Side-chain changes in a minibinder against a nuclear transport factor 2 family protein

A tryptophan on a β-strand marked the binding site, which also included helical phenylalanines and several acidic residues. The target was a nuclear transport factor 2 family protein from an unclassified Paraflavitalea, possibly a single domain of it, and the binder was a helical miniprotein of 93 residues. All structures and binding outcomes here were predicted by computer, with designs judged on a model's rating of the interface, and none was measured.

Target sequence: MDNRKIITEFLDAFDKNDLEGILSHIAEDASWDILNDQKIVGKEALRKFFYDNQNMKVVSATREHFIVDGDRASVGGEAICKNMDSGDEYDMYYCDVYGLKNGKINNMVTYTINKKK

Starting binder sequence: SDRRRSASGSGAMLAARAAAAFFGSNSEKREIVREVVREHGGDPEAVERALRREARRIHERAEEKIGMPPTEESVERSAKDLRRIAREVRAEQ

Predicted structure:
């Protein structure tokens, strides 16, 4: 079981806008805690969320770290994202933290910080 | 920052989807617009006032969540987006 490869494939599925590919790496009872916003529990709730938010595009991003230690991983850096419907852009620092079990992502936590202009 | 890379670099996709949700999901916006059209549909100026009010609320909630203050420009961009949705909702009827 190669958790670095699993996270890499998960991230590549986002790059391809392959939502079922993204979901294929996620456990049925997984959770995603979007700090200061909401916690989403269960793969079907995550499916609804990802399908409901397809209008975001990554304009540019960095991966300042990508650390894997056993069944935990963290990826973080900077990103500029654009809402393609509204035209709004978001410039942020980000850190996504993952827990894995049995070859699936079962826990996700997202930290974001808006960059001041 | 001069360290930024092209989008093909990936690595920020989960956080990018989180950022979109701070302003409400697409289905939430459509439900807001359906209610505005249902309530005010016979009065175009009332619809416009209500859509702009809802656009402002979207940005006020984002300020509460992530500290991003509304601007006249961002509220107007969201109001244009809600007007687009209103045209779509009316076309469904």
């Amino acid at each position: 079981m190669d958790n670095r490869k699993i996270i890499t494939e998960f991230l590549d599925a986002f790059d391809k806008n392959d939502l079922e590919g993204i979901l294929s790496h996620i456990a049925e009872d997984a959770s995603w805690d979007i700090l200061n916003d909401q916690k989403i529990v269960g793969k079907e709730a995550l499916r609804k969320f990802f399908y409901d938010n397809q209008n975001m595009k990554v304009v540019s991003a960095t991966r300042e770290h990508f650390i894997v230690d056993g069944d935990r991983a963290s990826v973080g850096g900077e990103a500029i994202c654009k809402n393609m419907d509204s035209g709004d852009e978001y410039d942020m620092y980000y850190c996504d933290v993952y827990g894995l079990k049995n070859g699936k992502i079962n826990n996700m936590v997202t930290y974001t910080i808006n960059k001041k202009k | 920052s001069d360290r930024r890379r092209s989008a093909s670099g990936s690595g920020a996709m989960l956080a990018a989807r989180a950022a979109a949700a701070f302003f409400g999901s697409n289905s939430e916006k459509r439900e807001i617009v359906r209610e505005v059209v249902r309530e005010h549909g016979g009065d175009p100026e009332a619809v416009e006032r209500a859509l702009r009010r809802e656009a402002r609320r979207i940005h006020e909630r984002a300020e509460e969540k992530i500290g991003m203050p509304p601007t006249e420009e961002s509220v107007e961009r969201s109001a244009k987006d809600l007007r687009r949705i209103a045209r779509e909702v009316r076309a469904e009827q």

In the starting model, binder helix 1 lay along the site, with its L14 against target F14, W32, F50, D96, Y98 and M108. The opening loop and the other helices supplied further contacts, many of them polar. Each variant was made from the best design so far and compared with it, and every change was in the binder.

Variant 1. R17P replaced an arginine in helix 1 that rested on target F14 and hydrogen-bonded to target N17. Predicted binding was much weaker, and the change was dropped. The variant could not be placed on the target with confidence. Proline lacks the backbone NH needed for helical hydrogen bonding, so it probably distorted this central helix.

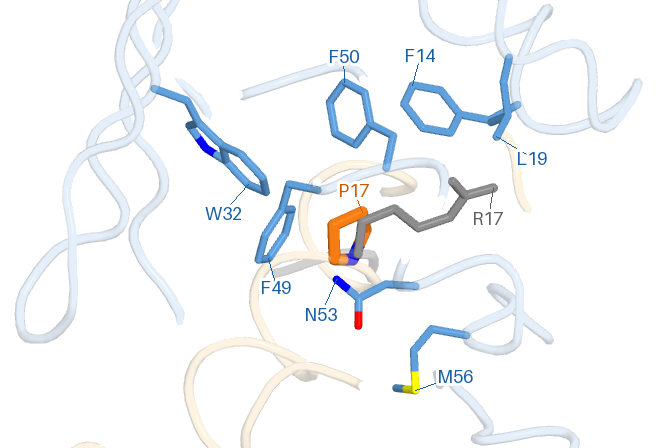
R17P is shown near target F14, W32, F49 and F50, with the old side chain in gray, the new one in orange and target residues in blue. Each close-up shows one of several predicted models, with close polar atoms joined by dashes; the text follows the consensus of the predictions, so the two can differ.

Variant 2. H59N altered a residue in helix 3 that only grazed target D88. Predicted affinity fell sharply, no reliable pose emerged, and H59 stayed. So slight a contact did not explain the loss, although asparagine is a poor helix former and may have unsettled the binder's own fold.

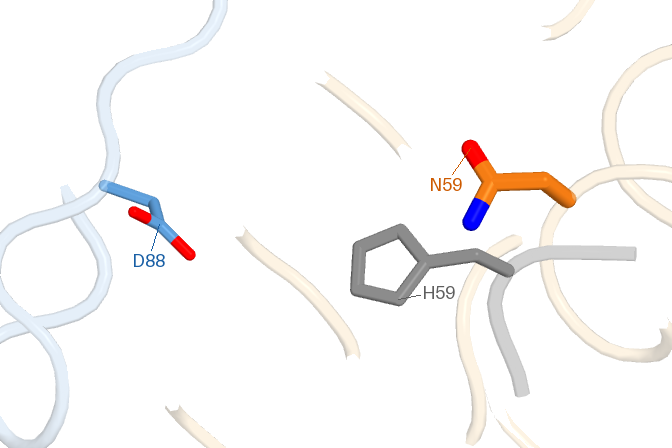
H59N is shown with target D88.

Variant 3. R4Y exchanged an arginine in the opening loop that lay against target S60. The variant was inferior by the computed score and was set aside. Its position on the target was uncertain. A flexible, charged side chain may have suited this polar surface better than a rigid ring.

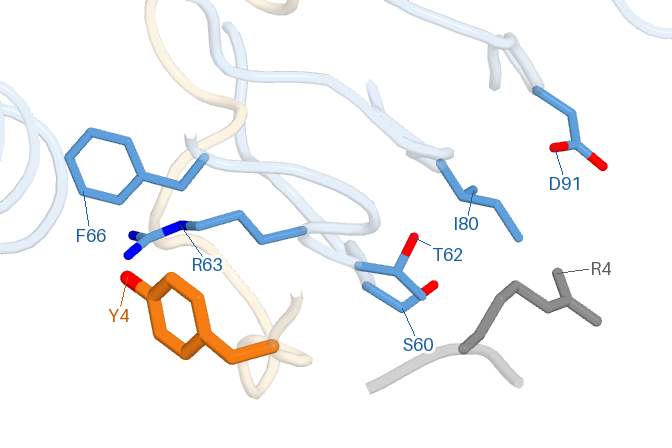
R4Y is shown near target S60, T62 and R63, with the variant laid onto the earlier design's pose.

Variant 4. S8T and R17F were made together. In the opening loop, S8 had just brushed target D15, while R17 had contacted target F14 and N17. Predicted affinity increased, and this became the best design so far. Binder T8 remained marginal, but F17 gave up the hydrogen bond and nestled among target F14, W32, F49, F50 and N53. An aromatic ring filling an aromatic pocket was the likeliest explanation, though this variant alone could not separate the two changes.

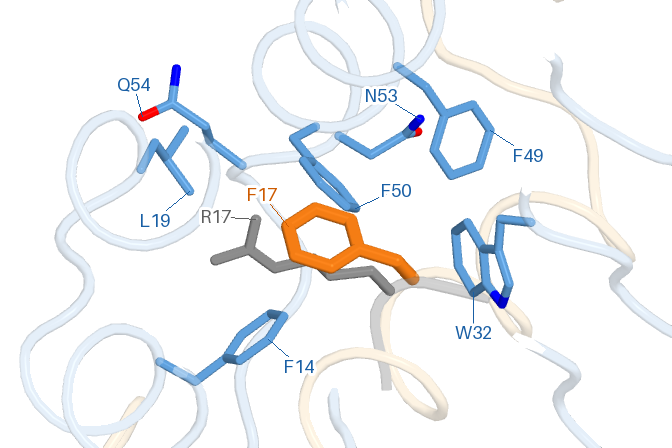
R17F is shown with target F14, W32, F49, F50 and N53.

Variant 5. K65L replaced a lysine in helix 3 that lay against target D37, formed a salt bridge with it and made a backbone hydrogen bond to target N36. Predicted binding was weaker, so the lysine was kept. Leucine preserved the hydrogen bond and touched both residues but could not pair with the carboxylate. The lost charge pairing probably accounted for the decline.

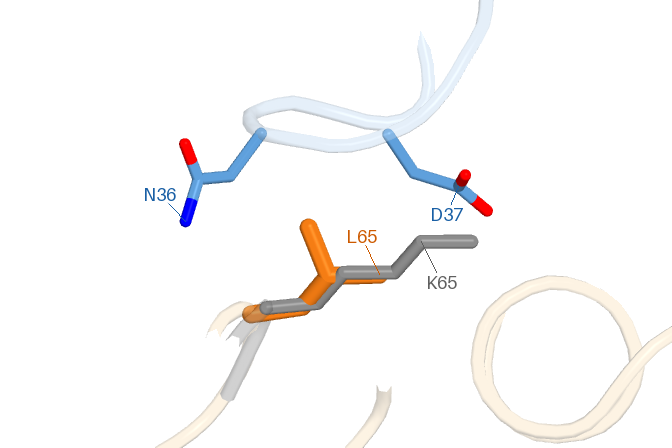
K65L is shown beside target N36 and D37.

Variant 6. F17V was combined with F23Q, both in helix 1. Binder F17 had occupied the aromatic pocket, and F23 had leaned on target Y90. Predicted affinity was far lower, and neither change was retained. Valine still reached target W32, F49 and F50 but lost F14 and N53, while glutamine stayed on Y90 and hydrogen-bonded to target N83, D88 and Y90. An underfilled pocket was a plausible cause, but the effects were not isolated.

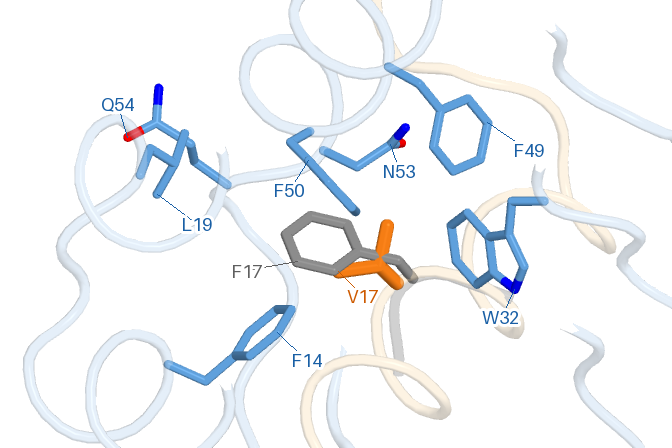
F17V is shown with target F14, W32, F49, F50 and N53.

Variant 7. K65P and M68K changed the lysine paired with target D37 and a nearby loop methionine that lay on target Y90 and N114. The pair was greatly inferior by the computed score and was discarded. No dependable complex was obtained. Proline removed the positive charge at position 65 and may have bent helix 3, while lysine put a charge in place of a nonpolar contact. Either could have been responsible.

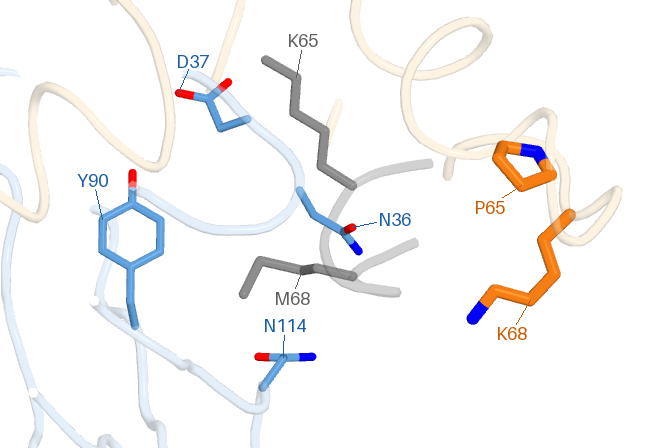
K65P and M68K are shown with target N36, D37, Y90 and N114, with the variant laid onto the earlier design's pose.

Variant 8. D81S replaced an aspartate in helix 4 that touched target S86 and sat close to the like charge of target D85. Predicted affinity decreased, and D81 remained. Serine kept the S86 contact and removed the apparent repulsion, so the contacts offered no explanation for the result.

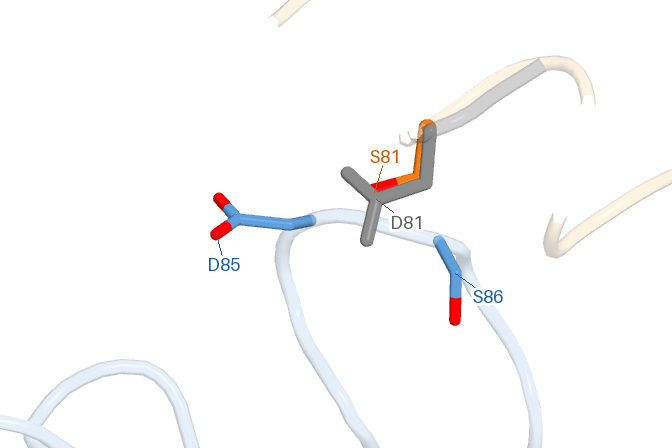
D81S is shown beside target D85 and S86.

Variant 9. S74R lengthened a helix 4 residue that had hardly reached target D88. Predicted binding was stronger, and the change was carried forward with T8 and F17. The arginine hydrogen-bonded to the backbone of target E89, although binder N26 lost a backbone hydrogen bond to target D52. Its reach and positive charge probably suited this acidic stretch.

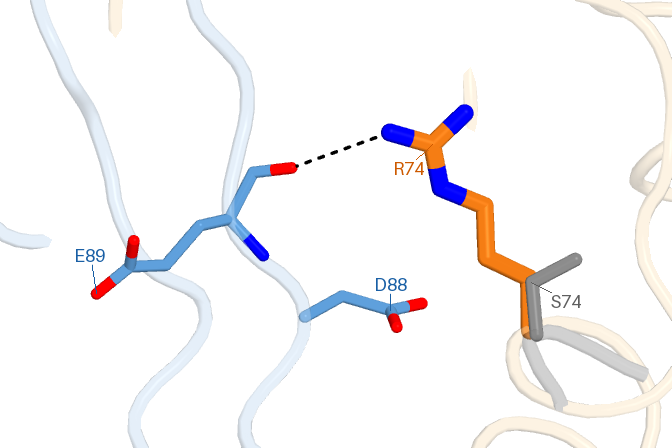
S74R is shown with target D88 and E89.

Variant 10. F23E put an acid in place of the helix 1 ring that rested on target Y90. Predicted affinity was essentially unchanged, and the best design so far kept F23. Glutamate maintained that contact and hydrogen-bonded to target N83 and Y90, but approached the negative charge of target D88. These effects may have cancelled. Tolerance of a polar residue here also pointed toward F17V as the costlier change in variant 6.

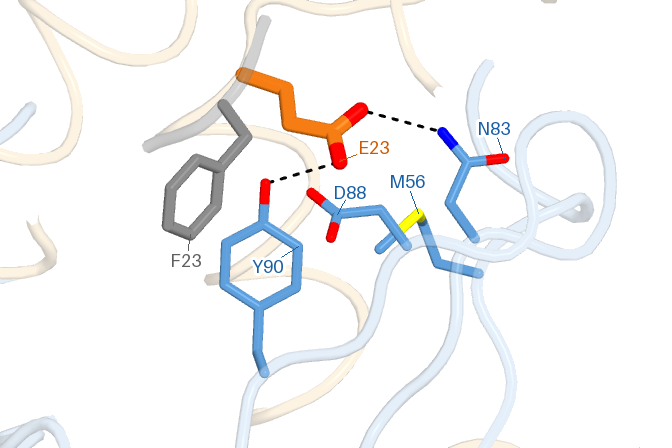
F23E is shown with target M56, N83, D88 and Y90.

Variant 11. D81A again changed the aspartate beside target D85 and S86. The result was much weaker predicted binding, and the variant was not kept. Alanine still touched S86, but binder A19 and F22 lost contact with target Y90 and T112, respectively. Since serine had also fared worse, the aspartate may have served within the binder, perhaps steadying helix 4 through the neighbouring R77 and R84.

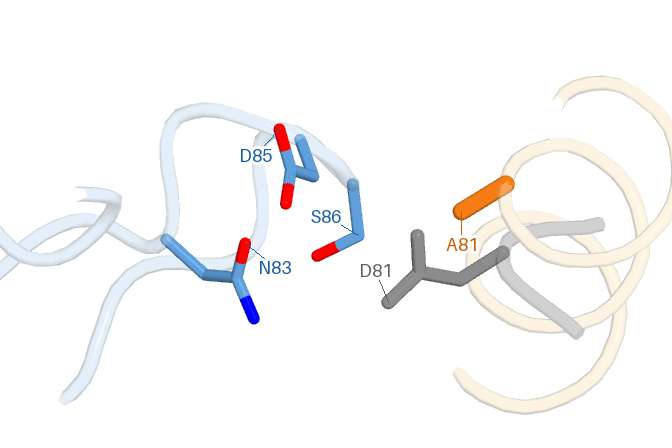
D81A is shown with target N83, D85 and S86.

Variant 12. A16H and R77I were introduced together. In helix 1, A16 had sat against target C81. In helix 4, R77 had hydrogen-bonded to the backbone of target S86 and lain against target D88 in a salt bridge. Predicted affinity dropped steeply, and both changes were rejected. The model found no trustworthy pose. Histidine may have crowded a tight space, and isoleucine could not make the arginine's polar contacts, but their shares of the loss were unknown.

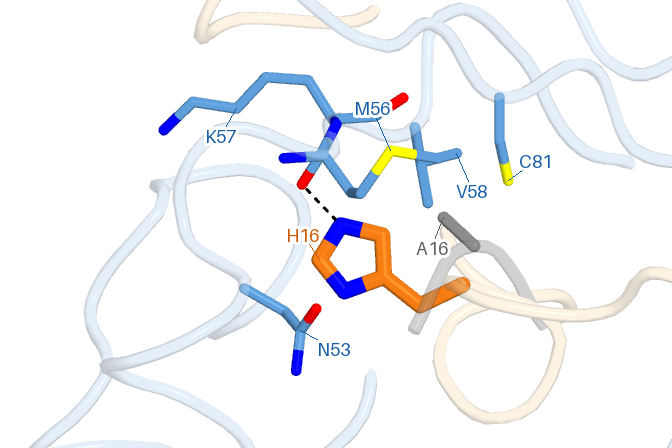
A16H is shown near target M56, V58 and C81.

Variant 13. R77Y changed only the arginine that engaged target S86 and D88. By the computed score this variant was far inferior, so R77 was retained. Its binding mode was also uncertain. Both replacements tried here were uncharged and less flexible, suggesting that this acidic region favored a long, positive side chain.

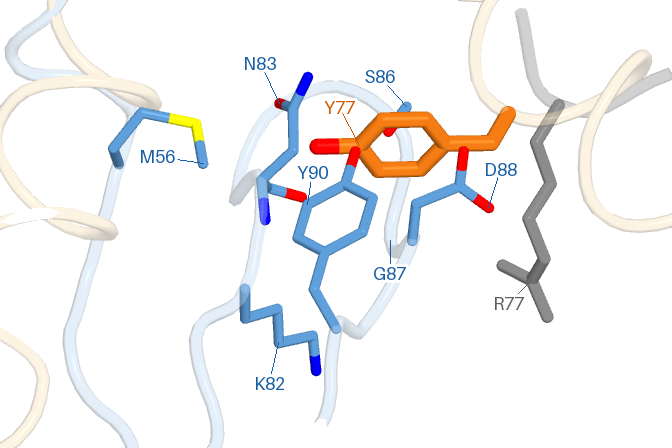
R77Y is shown near target S86, G87 and D88, with the variant laid onto the earlier design's pose.

Variant 14. A15T enlarged a helix 1 residue that lay against target Y94. Predicted affinity was higher, making this the best design so far. Threonine kept the same partner and perhaps fitted it more snugly. Meanwhile, binder R74 gained a salt bridge to target D88 as R77 lost its own, so the benefit may have been partly indirect. That particular R77 salt bridge was evidently dispensable.

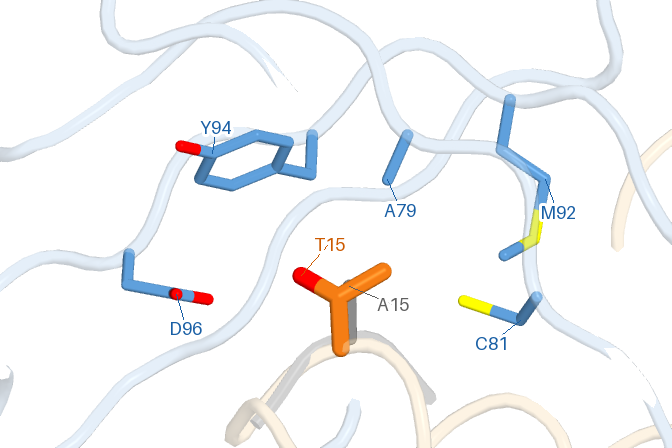
A15T is shown with target A79, C81, M92, Y94 and D96.

Variant 15. T8S restored the original residue at a loop position that skimmed target V58 and V59. Predicted binding held about level, and T8 was left in place. Serine made only a faint contact with V59, and binder R3 lost its salt bridge to target E64. The indifference of position 8 supported R17F as the source of the gain in variant 4.

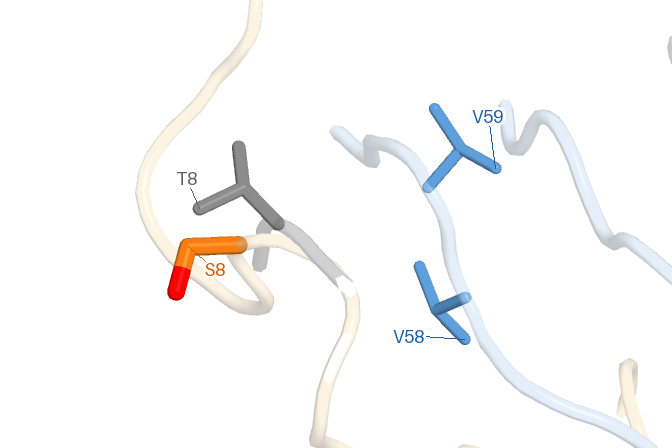
T8S is shown beside target V58 and V59.

Variant 16. G9T was paired with R84F. In the opening loop, G9 had shared a backbone hydrogen bond with target V58, and in helix 4, R84 had lain against target D85 in a salt bridge. A large decrease in predicted affinity followed, and neither change was adopted. The complex could not be modelled reliably. Threonine may have disallowed a backbone shape open to glycine, and phenylalanine could not form the salt bridge, but neither was tested alone.

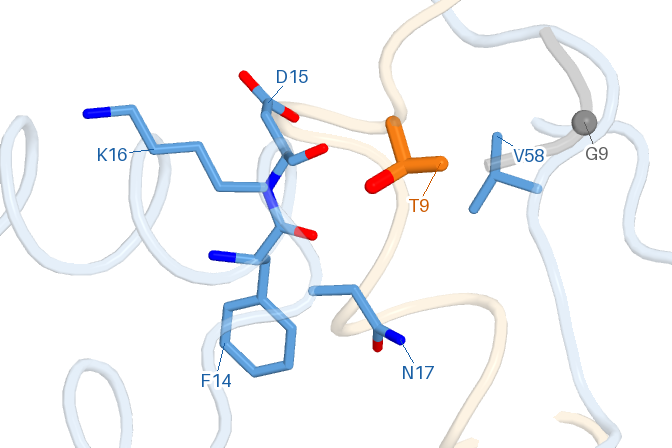
G9T is shown near target F14, D15 and V58, with the variant laid onto the earlier design's pose.

Variant 17. A18L enlarged a helix 1 residue that touched target W32. Predicted binding was considerably weaker, and the alanine stayed. Leucine extended to target I34, T110 and T112, yet binder L14 lost contact with target Y98 and binder A16 with target M56. The extra bulk probably shifted the helix from its seat, outweighing the added packing.

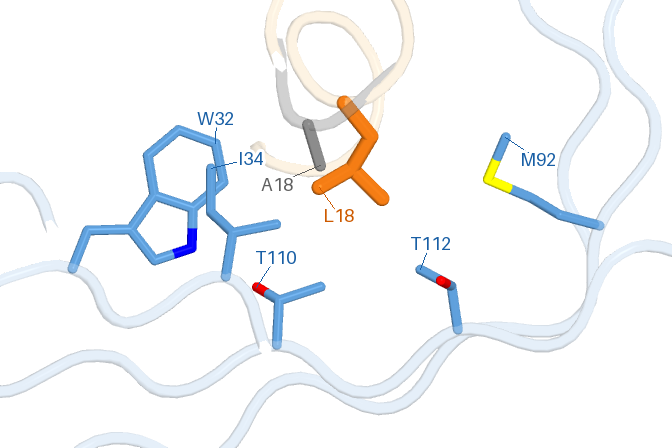
A18L is shown with target W32, I34, M92, T110 and T112.

The best design overall was variant 14, carrying S8T, A15T, R17F and S74R. Its interface was modelled with confidence, and its predicted binding was far stronger than that of the starting design.

Final binder sequence: SDRRRSATGSGAMLTAFAAAAFFGSNSEKREIVREVVREHGGDPEAVERALRREARRIHERAEEKIGMPPTEERVERSAKDLRRIAREVRAEQ

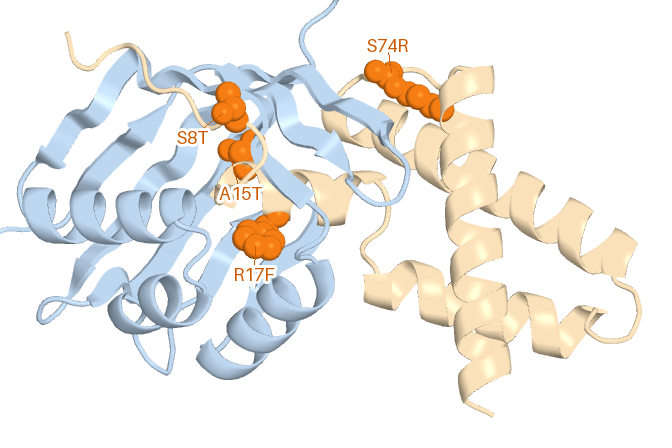
The final complex is shown with the target in pale blue, the binder in pale orange and the side chains that differ from the start as orange spheres.

The predictions favored a binder whose first helix filled the aromatic pocket around target F14, W32, F49 and F50. Phenylalanine at binder position 17 served this purpose alongside L14, which was never varied. The neighbouring positions did best with modest side chains, namely threonine at 15 against target Y94 and alanine at 18 against target W32. Position 23 accepted phenylalanine or glutamate, and position 8 serine or threonine.

Around this core, the predictions favored long, positive side chains facing the target's acids, with binder K65 at target D37 and binder R74 and R77 near target D88. They also favored keeping binder R4, H59 and D81, whose value the contacts did not fully explain. Binder G9, A16, M68 and R84 were changed only in pairs, so their individual needs remained unresolved. The changes to avoid, on these predictions, were proline in the contacting helices, added bulk at position 18, and uncharged replacements for the basic residues at 65 and 77.